The target was ribosomal protein S18-alanine N-acetyltransferase from Paraglaciecola.

Target sequence: MSLHFTPLTEENSQLGFQIHSNSQFKPWSRNVYDDCLTPPYFAYYLEFEDQFLGYFIGMKVVDEATLIDIAVDKKNRGQGAGRKLLEHFIESCRRDNIQKVWLEVRESNFAAIRLYESVGFNIVETRRDYYPAKVGTEDAYIMCLELRFYQP

Starting nanobody sequence: QVQLQESGGGLVQAGGSLRLSCAASGTISRNSRMGWYRQAPGKERELVAGIYAGGTIKYADSVKGRFTISRDNAKNTVYLQMNSLKPEDTAVYYCAVKEVPRPGYGDDYYYWGQGTQVTVSS

Co-folded model of the target and the binder:
Amino acid sequence: MSLHFTPLTEENSQLGFQIHSNSQFKPWSRNVYDDCLTPPYFAYYLEFEDQFLGYFIGMKVVDEATLIDIAVDKKNRGQGAGRKLLEHFIESCRRDNIQKVWLEVRESNFAAIRLYESVGFNIVETRRDYYPAKVGTEDAYIMCLELRFYQP
Amino acid sequence: QVQLQESGGGLVQAGGSLRLSCAASGTISRNSRMGWYRQAPGKERELVAGIYAGGTIKYADSVKGRFTISRDNAKNTVYLQMNSLKPEDTAVYYCAVKEVPRPGYGDDYYYWGQGTQVTVSS
């Protein structure tokens, strides 16, 4: 496979920001996106044959980590890029001796939730009215992976 | 809602020391940065020091070696030990909590204190 992970930085952030903006109902500004690419955040993008497929942004604090954002370009969805991104994030956390990984996800994002469960994440909390939506709000699931249970 | 209570400012002679404290009421995330900004008259507010729960620390160049930031995660309290104070350190010092921005939630992720005056006389 010629899949390649590259550090996502302020200098190469344009395509990642475009994907972020197209994926979110109420996106971050460019300045906020770029700030999330500097320490203590860590971020990578996935490319295949010079095609930018998607990215993740994470943060590690003590022995826990958060998957802050993960997105795949709409044109490249359904081909396993999201799983590759997630696995890379988790392996980085394992190398740094992280014990738990956290994330937040819209309850309606069934595909993402199934992906997270497939690697060992569990729903541990529901937060009502957490996300803005076109009509009203939407609840979020808080999910956690204990890395001793990780299933690659 | 997070509210920030600052203390420890005041008047001190050059070469002296002060210790600022700031306690957060309410819940802050495990990923938040607590820290201090300052604003002197006629100048822009600038970061002085910040600290994450995991111990990652950032200092402005102008205070490195003189100021030390620390954090008590159990108390949601941040401290700034200011040594070898100079007249140039005179400013209003603001406690700040920088939360992790949430995708799909826009840019609203800072909480600010009311500020405490630090004055360093010659």

All structures and binding effects were computed rather than measured.

## Design 1: Lys58

After mutation of Lys58 to Val in CDR2, the nanobody was predicted to bind more loosely. Lysine had hydrogen-bonded to the backbone of target Pro39, whereas the short, nonpolar valine found no lasting contact. A new hydrogen bond from binder Tyr105 apparently did not compensate, and the starting sequence remained the incumbent.

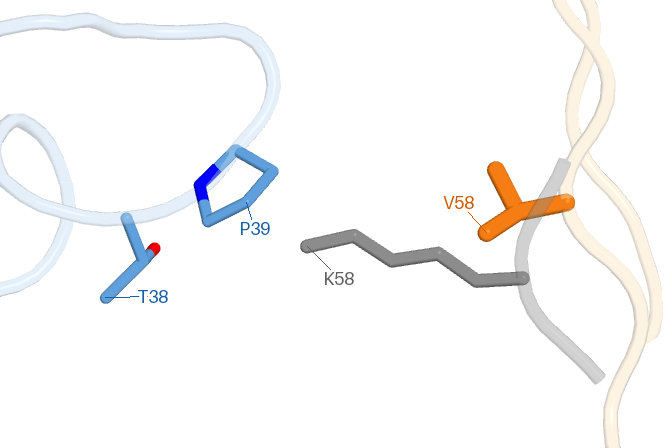
Lys58 to Val near target Thr38 and Pro39, with the old side chain gray, the new one orange and target residues blue. Here and below, any dashes link polar atoms that lie close in one sampled model; the text counts only contacts that most of the models share.

## Design 2: Val100

With Val100 to Ala in CDR3, predicted binding was stronger, making this the incumbent. Valine had rested against target Met59 and Ile68, while alanine only grazed target Tyr41, so local contacts did not explain the gain. The loop may have settled differently, since binder Tyr105 now packed against target Tyr130 and binder Gly106 hydrogen-bonded to target Trp28.

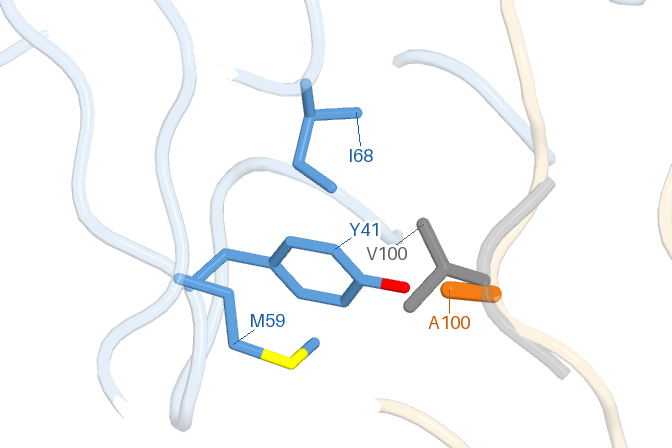
Val100 to Ala beside target Tyr41, Met59 and Ile68.

## Design 3: Pro101 and Pro103

Introduced into the incumbent, Pro101 to Glu and Pro103 to Asn produced a predicted loss in binding. Both CDR3 prolines had lain against target Trp28. Their replacements added hydrogen bonds, but Asn103 gave up target Trp28 and Ile68, and Glu101 left target Val32 and put a negative charge near target Asp35. Lost packing or repulsion could have been responsible.

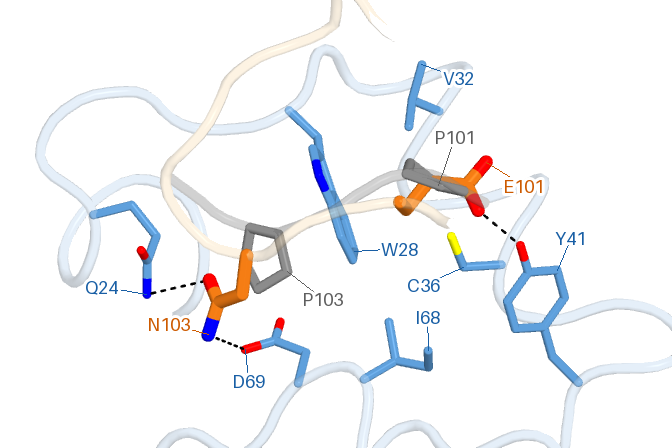
Pro101 to Glu and Pro103 to Asn among target Gln24, Trp28, Val32, Tyr41 and Asp69.

## Design 4: Gly54

For Gly54 to Pro, the computed binding outlook was strongly negative. Glycine had only brushed target Val61, and proline made no stable contact. Nearby, binder Thr56 lost its packing against target Pro40, suggesting that proline's restricted backbone disturbed CDR2.

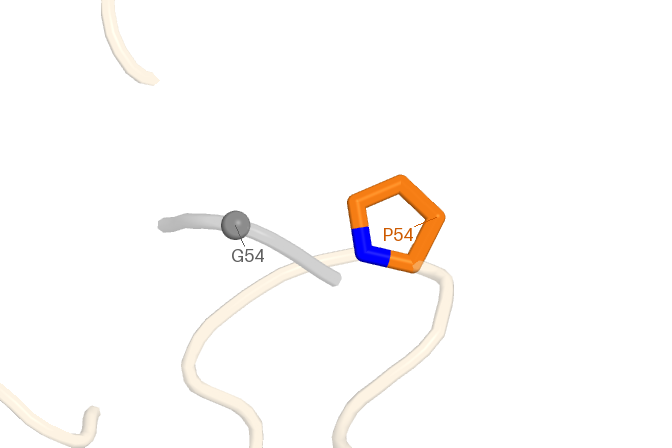
Gly54 to Pro, with the old binder laid onto the new pose and no target residue close enough to draw.

## Design 5: Arg30, Tyr52, Pro103 and Gly104

What Arg30 to Gly, Tyr52 to Phe, Pro103 to Leu and Gly104 to Leu produced was much weaker predicted binding. The old residues had supplied, among other contacts, a salt bridge to target Glu64 and packing against target Pro40 and Trp28. The variant could not be placed reliably, leaving the cause unresolved.

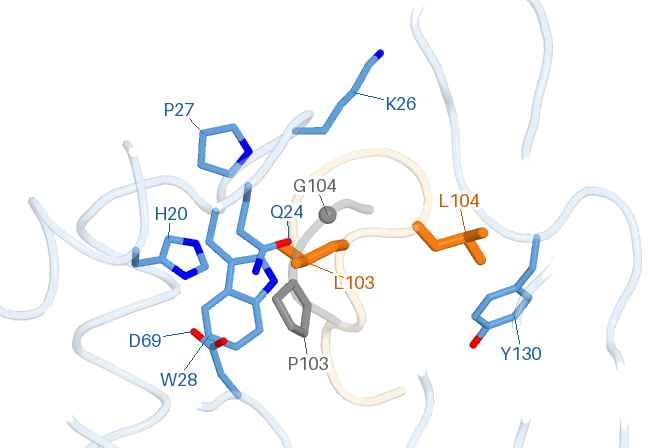
Pro103 to Leu and Gly104 to Leu near target Gln24, Trp28, Asp69 and Tyr130.

## Design 6: Tyr52, Lys98, Pro101 and Asp107

The modelled interface after Tyr52 to Phe, Lys98 to His, Pro101 to Lys and Asp107 to Glu was far less stable. The mutations removed the lysine paired with target Asp35 and put a charge where proline had met nonpolar target Trp28 and Val32. Either might have hurt, but no dependable binding geometry emerged.

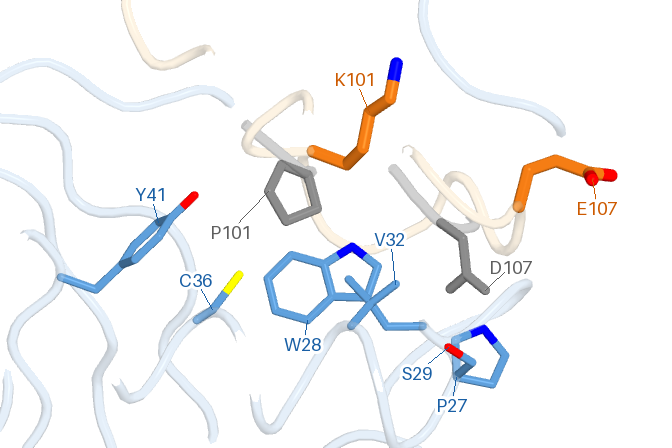
Pro101 to Lys and Asp107 to Glu near target Trp28, Ser29, Val32 and Cys36.

## Design 7: Tyr52

After Tyr52 to Leu alone, the nanobody was expected to bind far more loosely. Tyrosine had packed against target Pro40, and with leucine the binder's position became uncertain. Aromatic rings stack well on proline, which a branched side chain may have been unable to imitate.

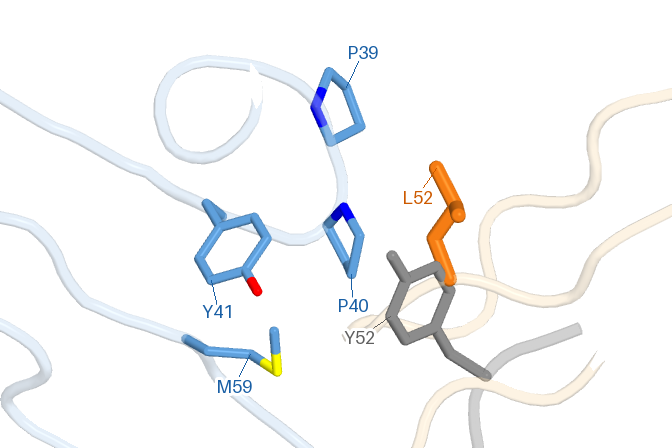
Tyr52 to Leu, laid onto the earlier pose, beside target Pro39, Pro40, Tyr41 and Met59.

## Design 8: Gly104 and Tyr105

With Gly104 to Asp and Tyr105 to His in place, predicted binding was stronger than the incumbent's, and both were carried forward. Asp104 kept the backbone hydrogen bond to target Gln24 and added a salt bridge to target Arg106, plus contacts with target Phe25 and Tyr131. His105 preserved tyrosine's packing against target Tyr130 and Pro132 while hydrogen-bonding to the target backbone at Lys26 and Tyr130. This richer polar network plausibly explained the gain, though neither mutation was tested alone.

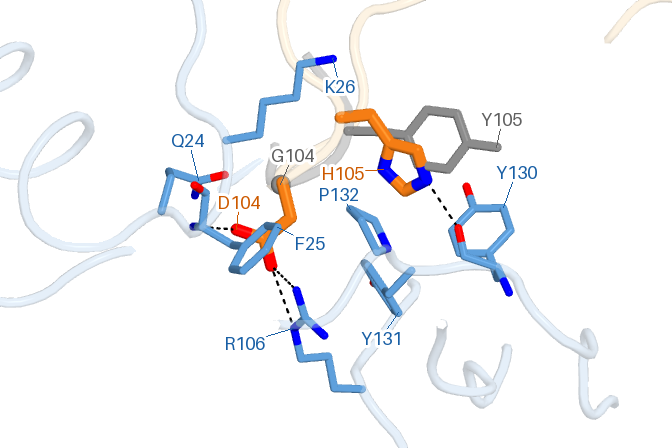
Gly104 to Asp and Tyr105 to His among target Phe25, Lys26, Arg106 and Tyr130.

## Design 9: Ala53 and Pro101

Introducing Ala53 to Pro and Pro101 to Ser lowered predicted binding. Binder position 53 still only skimmed target Val61 and Val62. Ser101 gained a hydrogen bond to target Tyr41 but lost target Val32 and Cys36, again suggesting that a polar contact was a poor exchange for proline's packing.

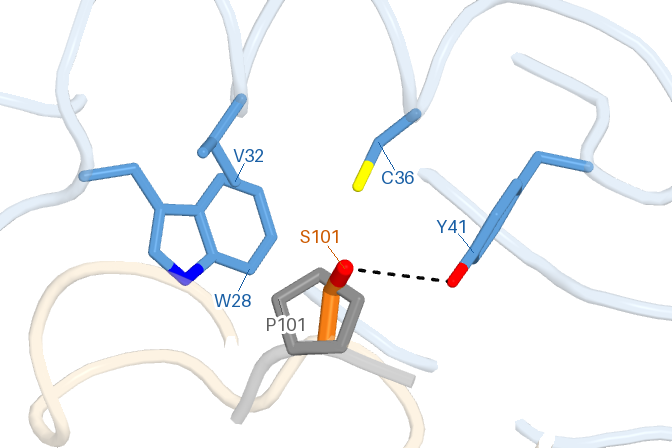
Pro101 to Ser beside target Trp28, Val32, Cys36 and Tyr41.

## Design 10: Asp107 and Asp108

For Asp107 to Thr with Asp108 to Tyr, the predicted binding outlook was neutral, so the incumbent stayed. Thr107 lost the hydrogen bonds to target Ser29, while Tyr108 replaced a like-charge approach to target Asp35 with a hydrogen bond. The effects may have cancelled.

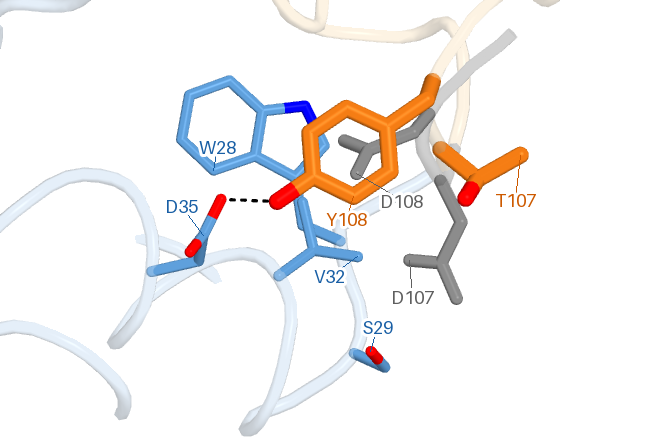
Asp107 to Thr and Asp108 to Tyr near target Ser29, Val32 and Asp35.

## Design 11: Asn31, Gly54, Arg102 and Asp107

What came of Asn31 to Asp, Gly54 to Asn, Arg102 to Ser and Asp107 to Asn was far weaker computed binding. Asp31 retained target Met59 and Thr66, and Asn54 gained contacts. Ser102 traded packing against target Tyr130 for hydrogen bonds, and Asn107 kept only part of the interaction with target Ser29. These mixed changes did not readily explain so large a loss.

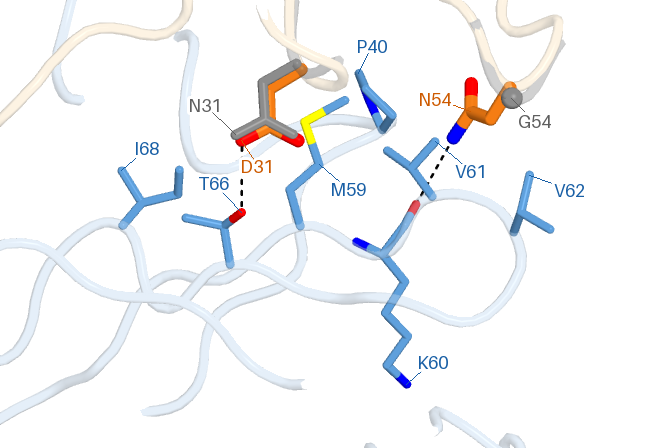
Asn31 to Asp and Gly54 to Asn near target Met59, Lys60, Val61 and Thr66.

## Design 12: Lys58, Pro101, Gly106 and Asp107

The interface after Lys58 to His, Pro101 to Arg, Gly106 to Ser and Asp107 to Ser was predicted to be much less stable. His58 lost a salt bridge to target Asp35, Arg101 lost proline's nonpolar packing, and the serines lost hydrogen bonds to target Lys26, Trp28 and Ser29. The damage was probably cumulative.

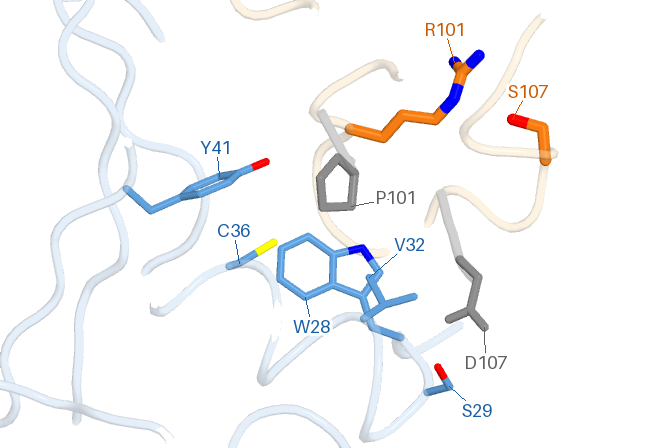
Pro101 to Arg and Asp107 to Ser near target Trp28, Ser29, Val32 and Cys36.

## Design 13: Arg30

After Arg30 to Tyr in CDR1, the nanobody was predicted to bind much more loosely. Arginine had formed salt bridges with target Asp63 and Glu64 and hydrogen-bonded to the backbone of target Val61. Tyrosine merely leaned on that valine, implying that this acidic patch favored a positive partner.

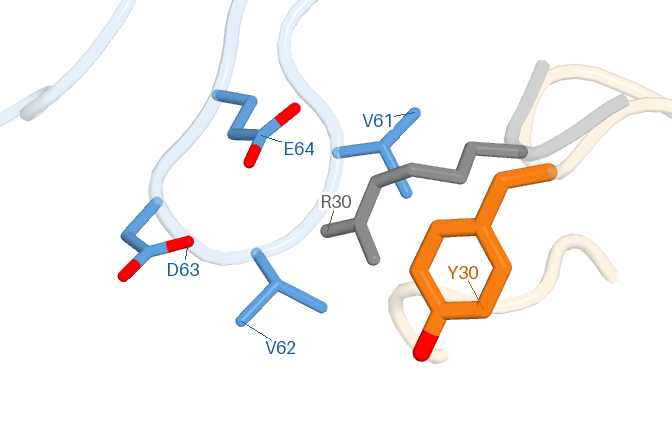
Arg30 to Tyr beside target Val61, Asp63 and Glu64.

## Design 14: Ala53, Ile57, Asp108 and Tyr110

With Ala53 to Leu, Ile57 to Thr, Asp108 to Pro and Tyr110 to Ile, computed binding was stronger, and all four entered the incumbent. The larger Leu53 packed against target Val61 and Val62, which alanine had scarcely reached. Pro108 kept contact with target Val32 while removing a negative charge near target Asp35. Binder positions 57 and 110 had no persistent target contact before or after. Better packing and less repulsion were plausible causes, but neither was isolated.

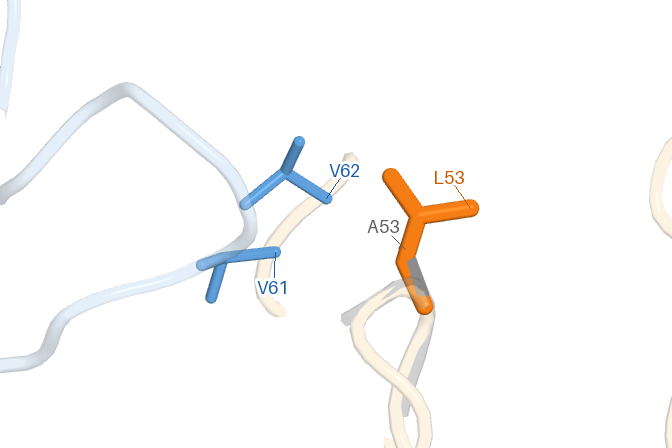
Ala53 to Leu beside target Val61 and Val62.

## Design 15: Pro101, Arg102, Pro103 and Gly106

Introduced together, Pro101 to Trp, Arg102 to His, Pro103 to Tyr and Gly106 to Gln produced a large predicted loss in binding. His102 gained hydrogen bonds, but Trp101 lost target Tyr41, Tyr103 lost target Trp28 and Ile68, and Gln106 lost the backbone bond to target Lys26. Binder Lys98 also parted from target Asp35, suggesting that added bulk displaced CDR3.

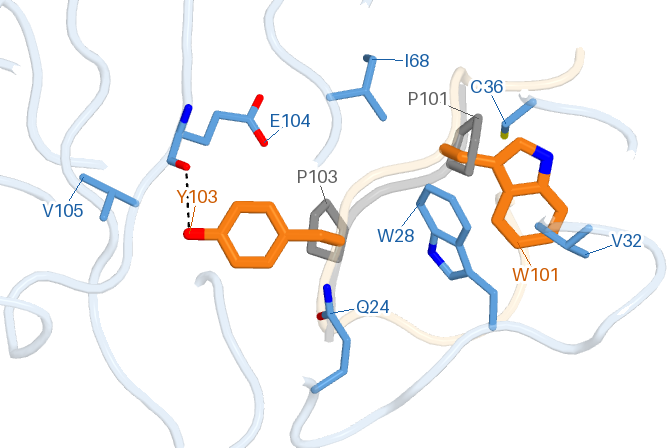
Pro101 to Trp and Pro103 to Tyr among target Gln24, Trp28, Val32 and Ile68.

## Design 16: Gly54 revisited

For Gly54 to Pro, now next to binder Leu53, the predicted binding outlook was negative. Proline packed against target Val61, which glycine had only brushed, but Leu53 lost target Val62, and binder Arg30 and Pro101 also shed packing. As before, proline seemed to unsettle other contacts.

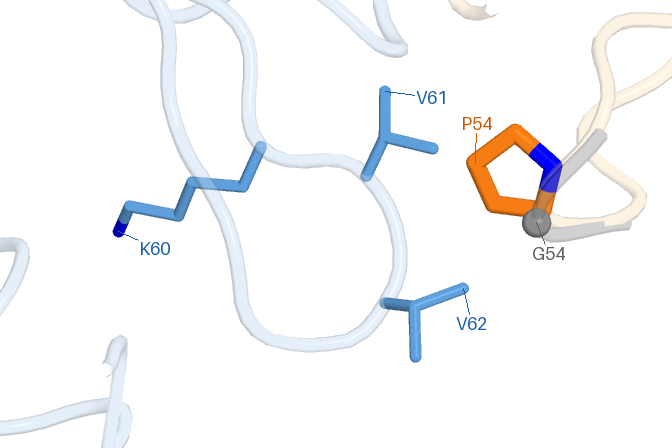
Gly54 to Pro beside target Lys60, Val61 and Val62.

## What the predictions favored

Design 14 was best overall, with far better predicted binding than the start. It carried Ala53 to Leu, Ile57 to Thr, Val100 to Ala, Gly104 to Asp, Tyr105 to His, Asp108 to Pro and Tyr110 to Ile.

Final sequence: QVQLQESGGGLVQAGGSLRLSCAASGTISRNSRMGWYRQAPGKERELVAGIYLGGTTKYADSVKGRFTISRDNAKNTVYLQMNSLKPEDTAVYYCAVKEAPRPDHGDPYIYWGQGTQVTVSS

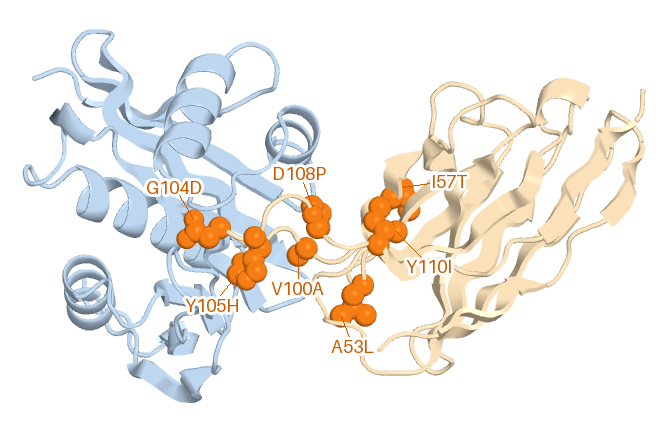
The final complex, with the target pale blue, the binder pale orange and side chains that differ from the start as orange spheres.

Single mutations gave the clearest guidance. The predictions favored a binder with positive Arg30 facing target Glu64, aromatic Tyr52 against target Pro40, long, charged Lys58, flexible Gly54 and small Ala100.

Combined mutations suggested the rest: compact prolines at binder positions 101 and 103 against target Trp28, hydrophobic Leu53 on target Val61 and Val62, acidic Asp104 facing target Arg106, and His105 and Gly106 bonding to the target backbone. Near target Asp35, the best binder kept Lys58 and Lys98 and left position 108 uncharged.

The predictions disfavored proline at binder position 54, removal of the charge at 30 or the ring at 52, and designs with polar or bulky replacements at 101 and 103, even when these added hydrogen bonds.